# Antibody Fv mutations against a DUF370 domain-containing protein

Target, a DUF370 domain-containing protein from a Bacillota bacterium: MFLHLGGSTIIPAEEVIMILDLKSARQSKITMELISLLEAEGMIAEASPGVHKSLTITDDKAYLSPISSVTLKNRLHFWLGSEKEG

Starting Fv, numbered sequentially along each chain: VH: QVQLQESGPGLVKPSETLSVTCTVSGGSDSLFDEEEGWIRQPPGKGLEWIGSIDPDGDDNYNPSLKSRVTISVDTSKNQFSLKLSSVTAADTAVYYCARLNNPKGGKNSTLYFLILDHWGQGTLVTVSS VL: DIQMTQSPSTLSASVGDSVTITCRASQSIYARVAWYQQKPGKAPKLLIYKTKNLESGVPSRFSGSGSGTEFTLTISSLQPDDFATYYCQQNFTGPLTFGQGTKLEIK

Co-folded model of the target and the binder:
Amino acid sequence: MFLHLGGSTIIPAEEVIMILDLKSARQSKITMELISLLEAEGMIAEASPGVHKSLTITDDKAYLSPISSVTLKNRLHFWLGSEKEG
Amino acid sequence: QVQLQESGPGLVKPSETLSVTCTVSGGSDSLFDEEEGWIRQPPGKGLEWIGSIDPDGDDNYNPSLKSRVTISVDTSKNQFSLKLSSVTAADTAVYYCARLNNPKGGKNSTLYFLILDHWGQGTLVTVSS
Amino acid sequence: DIQMTQSPSTLSASVGDSVTITCRASQSIYARVAWYQQKPGKAPKLLIYKTKNLESGVPSRFSGSGSGTEFTLTISSLQPDDFATYYCQQNFTGPLTFGQGTKLEIK
């Protein structure tokens, strides 16, 4: 199953480790440290250019997306709960 | 192009509530996806962060002011308002509103946001009897 | 809260000089510092974000460097328009905090 992150960026849903809301990240030192470390590792990529609402973390990349973390989490929970698109 | 304009009475008596309104105009992005922050500067002194609220009502107050500060938004008027209660002469300052930029990716796998990239001109509020 | 400490508080220099202003964070803020210029009676203006990135329209004689807890703003070949007060600001976590300011005066 695949998760669409915006533009032409589509990733296997099983590779998603976590999905962060960028506006609320500023309230968490731990979250901002994680983002800063991913940045230092060269792991941040844009799903599409422009303004972003979420960061989807996988083991090799973290994707900036204009799609909200709530929307992406709902899409991911639907696929995982259904187990039918295999 | 985004424009920010502060307005308010300019003079406030001690123990009363200071009120400043920021009107946001222009720009190509939705105002509901933008966050406005409040900063003050006493005459001849440095900048002090007061707090912010975005259209979703999430706020971020300076702890030293939090008990006296209320920040609100009126989306129908594109306005953000600051109220500071129980003022003293120490609250005399130029009050600025400013925009925190939206999260952006940049070259070389970078991410930046929480930058005050647009400022109003400021309005002086004097606390005096 | 993250404290930002600037030095020097006041700096005197001549047109054509190069100057450096230092900002120190009380803990690592990685690269998340911005620099602002403020002239008397005016609002602050963003110069540099994320340590070294120049805002659009800022002359290339302005540059920034640093990481972790130590950051610098350098102005090479000072022009008359550069005499102003400069502030650093951390944007790593809320609440946002500013340095105390450095007033750059003409000698």

The structures and binding effects described here, however plausible, are computed predictions and not measurements.

## Heavy-chain F113E

Heavy-chain Phe113, in CDR-H3, rests against target Met32. F113E appears to compromise predicted binding severely, so the starting Fv remains the working design. Glu113 finds no lasting partner, and heavy-chain Asn102 and Pro103 lose their target contacts, although others form elsewhere. A charge probably suits this hydrophobic spot poorly.

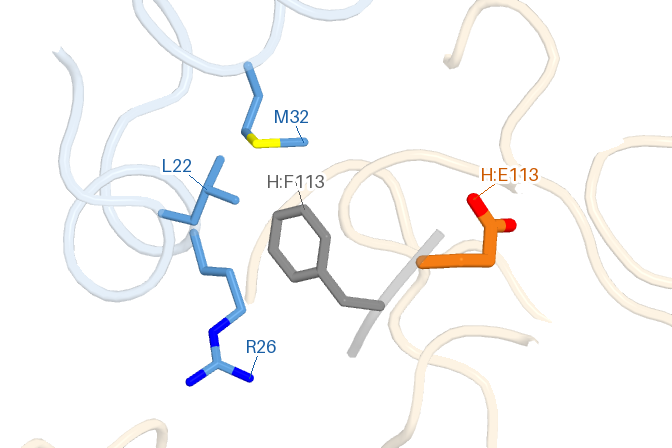
Heavy-chain F113E, with the old side chain gray, the new one orange, and target Leu22, Arg26 and Met32 blue. Dashes in these pictures mark polar contacts in a single prediction; the text follows the consensus of the predictions, so the two can differ.

## Light-chain Y30N

Light-chain Tyr30, in CDR-L1, lies against Glu33 and Ser36 on a target helix. The model gives Y30N greatly impaired binding, and the mutation is dropped. No reliable pose emerges, but asparagine may be too small to replace the ring's packing.

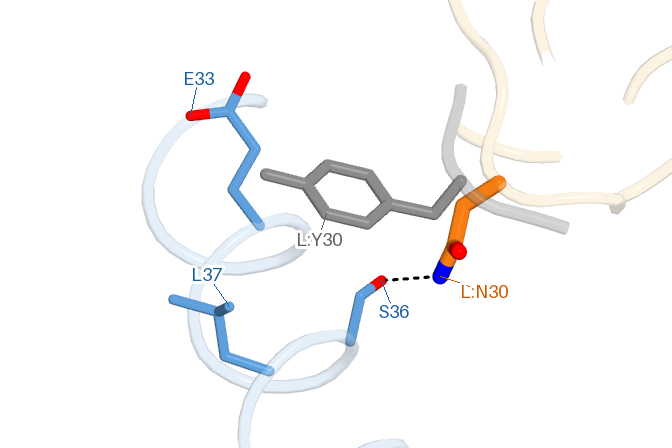
Light-chain Y30N with target Glu33, Ser36 and Leu37.

## Light-chain F92K

Light-chain Phe92, in CDR-L3, covers target Met32 and Glu33. According to the prediction, F92K makes the binder far worse at holding the target, so Phe92 stays. The complex cannot be placed with confidence, leaving the cause uncertain.

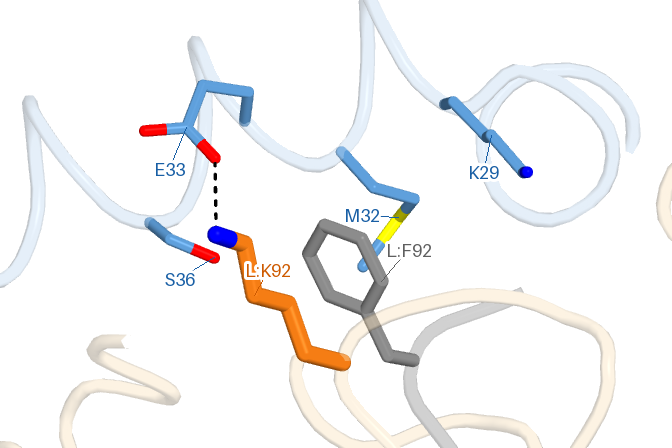
Light-chain F92K with target Lys29, Met32, Glu33 and Ser36.

## Heavy-chain P103L

Heavy-chain Pro103, in CDR-H3, touches target Leu22 and shares a backbone hydrogen bond with target His52. In this binder, P103L reduces predicted binding and is not kept. Leu103 lies against target Val51 and His52, without the hydrogen bond or the Leu22 contact. Proline's rigidity may hold the loop in shape for backbone pairing.

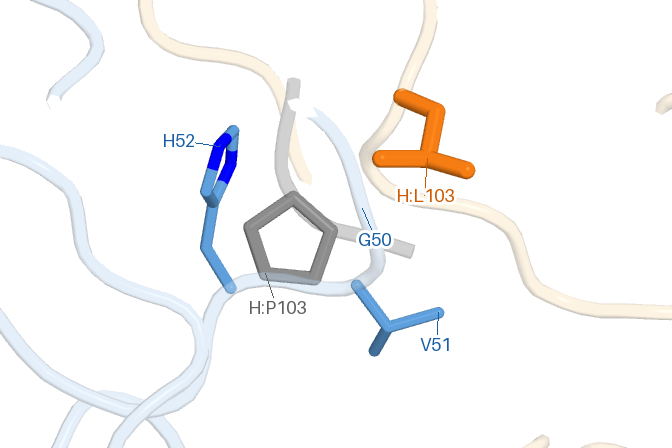
Heavy-chain P103L with target Gly50, Val51 and His52, the old binder overlaid on the new pose.

## Heavy-chain E35A

Heavy-chain Glu35, in CDR-H1, forms a salt bridge with target Arg26. Predicted affinity with E35A falls far below that of the working design, which keeps Glu35. No dependable pose results, plausibly because alanine cannot pair with the arginine's charge.

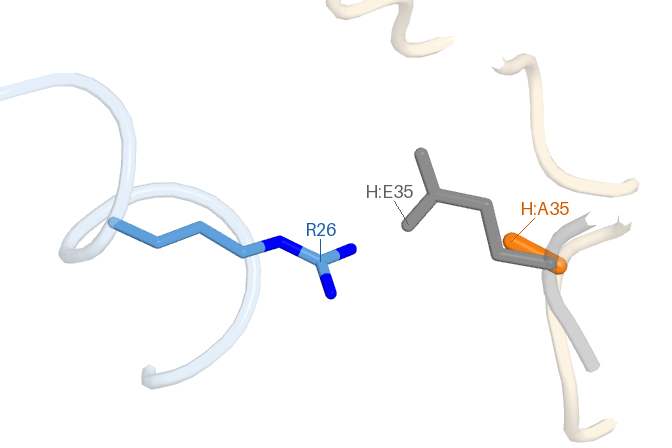
Heavy-chain E35A with target Arg26.

## Light-chain F92I

F92I puts a branched aliphatic side chain where light-chain Phe92 meets target Met32 and Glu33. The mutation appears to weaken modelled binding and is set aside. Ile92 reaches Met32 but not Glu33, and light-chain Thr93 loses its own Met32 contact. Hydrophobicity alone seems not to replace the broad ring.

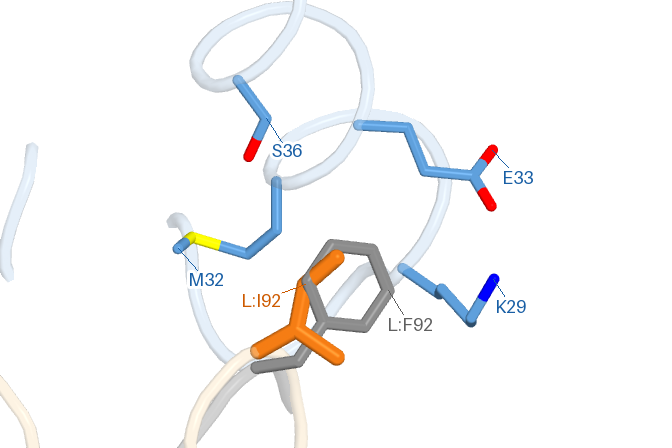
Light-chain F92I with target Lys29, Met32, Glu33 and Ser36.

## Light-chain F92E

F92E swaps the same light-chain ring, over target Met32 and Glu33, for an acid. The model reports impaired binding, and the working design is unchanged. Glu92 hydrogen-bonds to target Ser36, which apparently does not repay the lost packing.

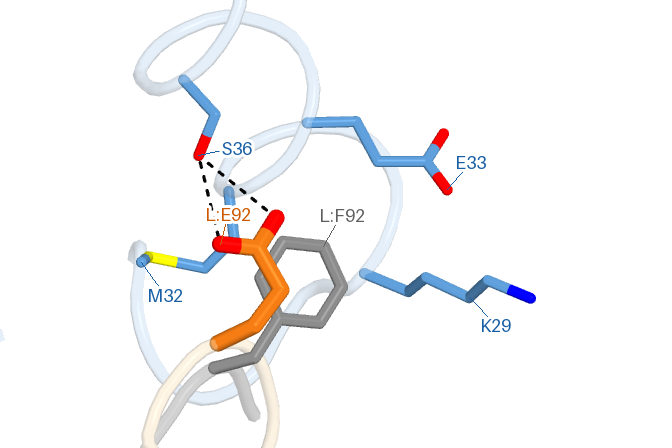
Light-chain F92E with target Lys29, Met32, Glu33 and Ser36.

## Light-chain T93S

Light-chain Thr93, in CDR-L3, touches target Lys29 and Met32. T93S is predicted to leave the binder about as good at holding the target, and is not adopted. Ser93 trades that packing for a hydrogen bond to the backbone of target Arg26, perhaps an even exchange.

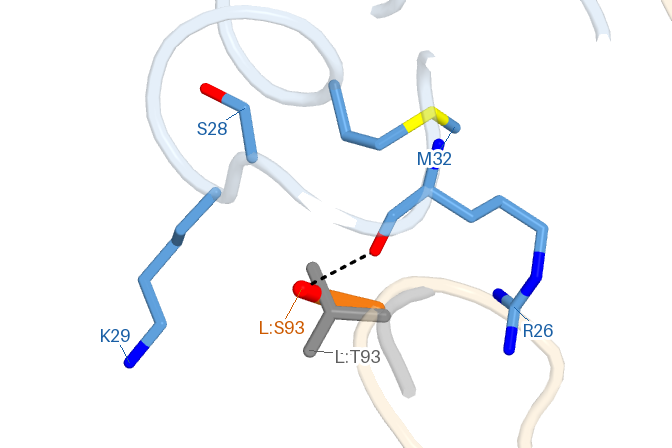
Light-chain T93S with target Arg26, Ser28, Lys29 and Met32.

## Light-chain Y30G

Y30G removes the light-chain side chain that lies on target Glu33 and Ser36. In this binder, it sharply reduces computed binding, so Tyr30 stays. As with asparagine, no trustworthy pose is found, suggesting that the ring helps seat the light chain on the helix.

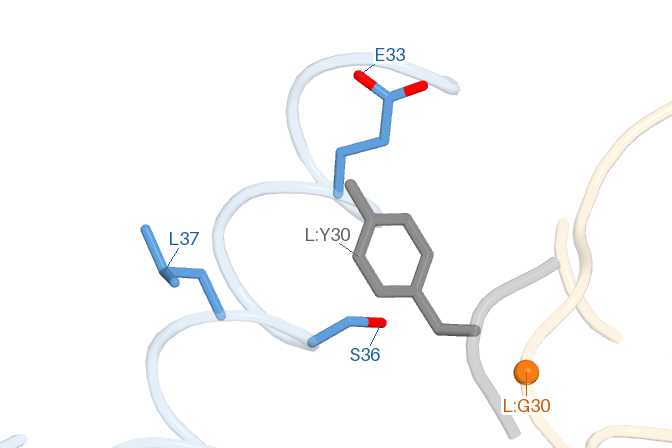
Light-chain Y30G with target Glu33, Ser36 and Leu37.

## Heavy-chain F113N

F113N places a neutral amide where heavy-chain Phe113 meets target Met32. Expected affinity declines from the working design, and the mutation is discarded. Asn113 only grazes target Arg26, and heavy-chain Asn102 and Pro103 again let go. The ring thus seems to support the surrounding loop, since its loss matters even without an added charge.

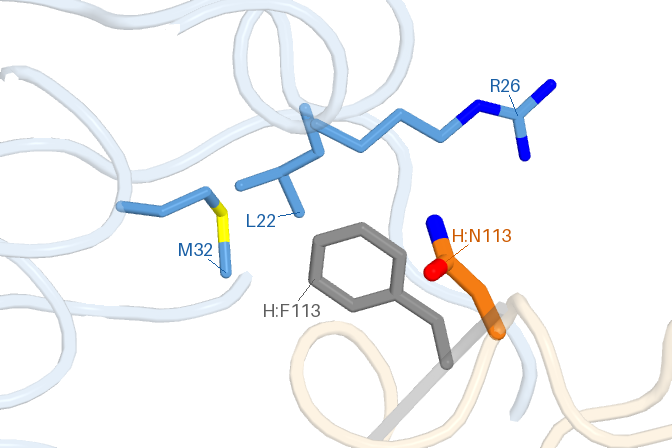
Heavy-chain F113N with target Leu22, Arg26 and Met32.

## Heavy-chain E35Y

E35Y replaces heavy-chain Glu35, the salt-bridge partner of target Arg26, with an aromatic residue. Predicted binding appears badly compromised, and Glu35 is retained. The pose is again unresolved. With both a small and a large replacement faring poorly, the missing charge is the likely cause.

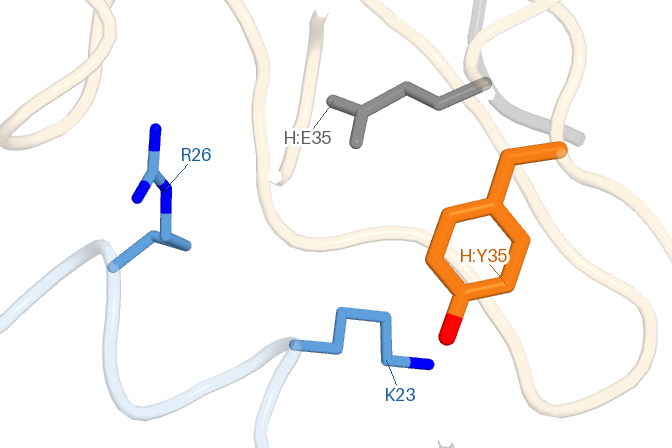
Heavy-chain E35Y with target Lys23 and Arg26.

## Heavy-chain N60E

Heavy-chain Asn60, in CDR-H2, only brushes target Arg26 and Gln27. Model output for N60E shows improved binding, and the mutation enters the working design. Glu60 forms a salt bridge with Arg26, while heavy-chain Asp54 gains one with target Lys23. A longer, acidic side chain probably complements this basic patch.

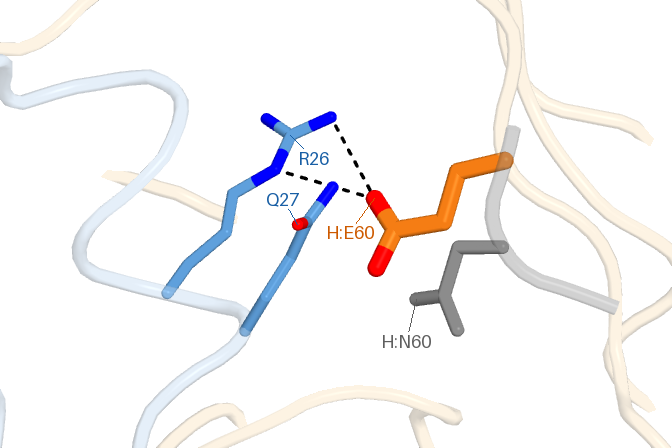
Heavy-chain N60E with target Arg26 and Gln27.

## Light-chain G94L

Light-chain Gly94, in CDR-L3, makes a backbone-to-backbone hydrogen bond with target Arg26. According to the prediction, G94L makes the binder better at holding the target, and it joins heavy-chain N60E in the working design. Leu94 preserves the bond and also packs against Arg26, so the added contact surface likely explains the gain.

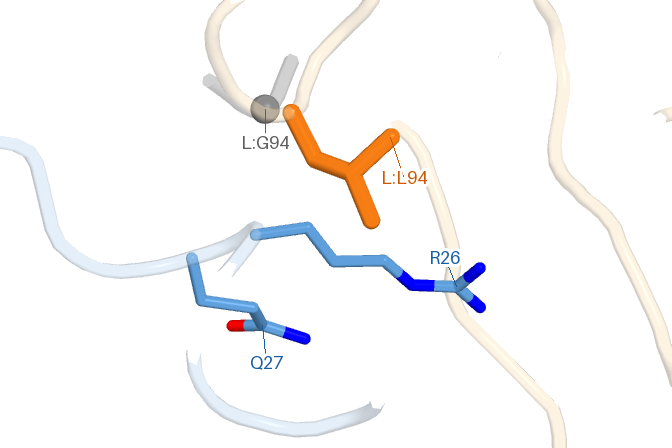
Light-chain G94L with target Arg26 and Gln27.

## Heavy-chain F113K

Heavy-chain Phe113 now touches both Arg26 and Met32 of the target. In this binder, F113K greatly reduces predicted binding and is rejected. Lys113 makes no stable contact and the pose shifts, with heavy-chain Asp54 leaving target Lys23 for target Lys53. Lost packing and repulsion from Arg26 may both contribute.

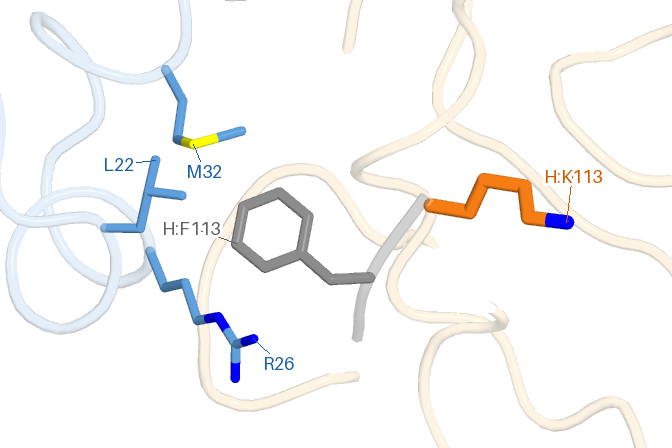
Heavy-chain F113K with target Leu22, Arg26 and Met32.

## Light-chain L94E

Light-chain Leu94 holds target Arg26 through packing and a backbone hydrogen bond. Computed affinity with L94E shows no real departure from the working design, which keeps leucine. Glu94 retains both contacts and adds a salt bridge to Arg26. Heavy-chain Ser52 also bonds to that arginine, while heavy-chain Ser109 loses its bond to target Gly42. The contacts do not clearly explain why no gain follows.

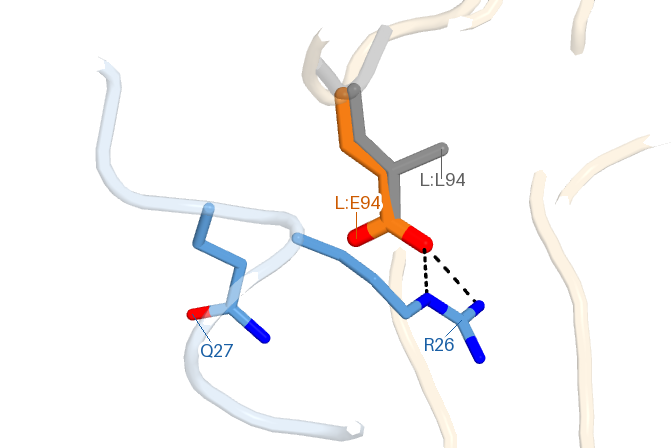
Light-chain L94E with target Arg26 and Gln27.

## Light-chain L94Y

L94Y introduces a ring where light-chain Leu94 packs and hydrogen-bonds with target Arg26. It appears to compromise modelled binding heavily and is dropped. Tyr94 touches target Arg26 and Gln27, but the backbone bond disappears, as do the bonds from heavy-chain Glu60 to target Gln27 and heavy-chain Pro103 to target His52. The bulky ring probably forces a rearrangement that new salt bridges elsewhere cannot offset.

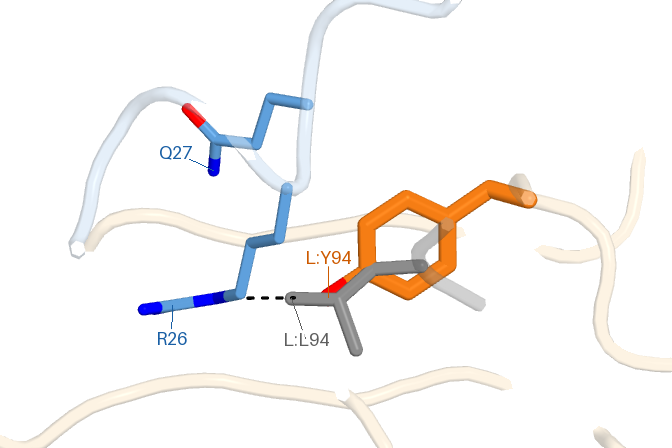
Light-chain L94Y with target Arg26 and Gln27.

## Light-chain L94M

L94M exchanges light-chain Leu94, against target Arg26, for an unbranched hydrophobic residue. The model gives essentially unaltered binding, so leucine stays. Met94 keeps the packing and backbone bond, though light-chain Phe92 loses touch with target Lys29. Flexible, medium-sized side chains seem roughly interchangeable here.

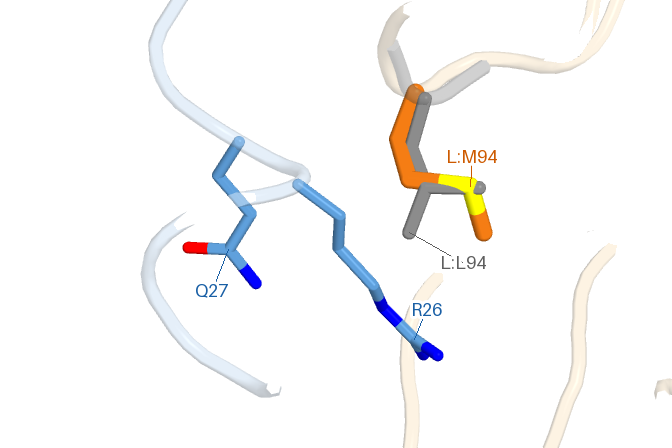
Light-chain L94M with target Arg26 and Gln27.

## Light-chain F92T

In the working design, light-chain Phe92 spans target Lys29, Met32 and Glu33. F92T is predicted to make the binder much worse at holding the target, and is not kept. Thr92 scarcely reaches Met32 and is probably too short to cover this helix face.

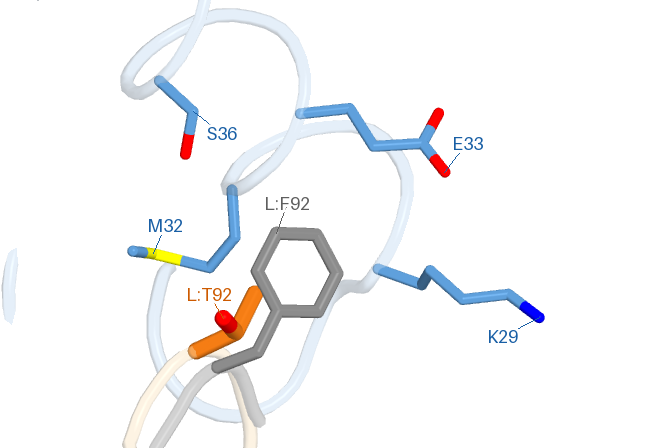
Light-chain F92T with target Lys29, Met32, Glu33 and Ser36.

## Heavy-chain N60E + light-chain G94L

The best design overall carries heavy-chain N60E + light-chain G94L. Its predicted binding is far better than that of the starting Fv, and its interface is modelled with moderate confidence. In this complex, heavy-chain Glu60 packs and hydrogen-bonds with target Gln27 instead of bridging to Arg26, so its exact role is uncertain.

Final sequence: VH: QVQLQESGPGLVKPSETLSVTCTVSGGSDSLFDEEEGWIRQPPGKGLEWIGSIDPDGDDEYNPSLKSRVTISVDTSKNQFSLKLSSVTAADTAVYYCARLNNPKGGKNSTLYFLILDHWGQGTLVTVSS VL: DIQMTQSPSTLSASVGDSVTITCRASQSIYARVAWYQQKPGKAPKLLIYKTKNLESGVPSRFSGSGSGTEFTLTISSLQPDDFATYYCQQNFTLPLTFGQGTKLEIK

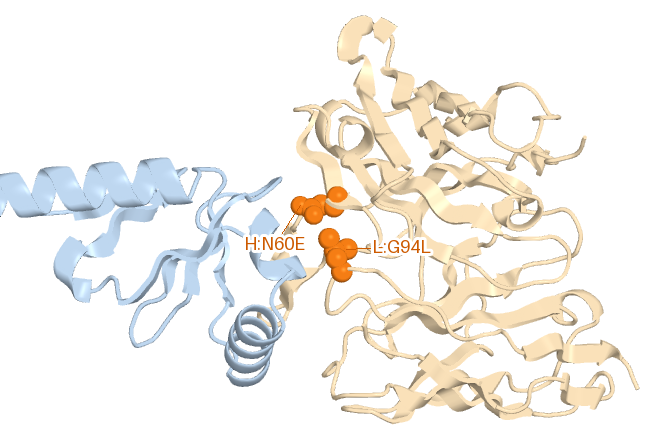
The whole final complex, with the target pale blue, the binder pale orange, and the heavy-chain N60E and light-chain G94L side chains as orange spheres.

## What the target wants from a binder

Around target Lys23, Arg26 and Gln27, the predictions favor acids: heavy-chain Glu35, Glu60 and, judging by contacts alone, Asp54. They also favor a medium-sized side chain at light-chain position 94 that packs against Arg26 while preserving the backbone bond. Leucine, methionine and glutamate do about equally well.

Along the target helix from Lys29 to Leu37, they favor the aromatic rings of light-chain Tyr30, light-chain Phe92 and heavy-chain Phe113. Proline is preferred to leucine at heavy-chain position 103, beside target His52, while light-chain position 93 accepts threonine or serine. Light-chain Arg32 and Lys50 pair with target Glu39, though no mutation tests them.

The predictions argue against replacing those rings with smaller or charged residues, removing the acid at heavy-chain position 35, or placing tyrosine at light-chain position 94.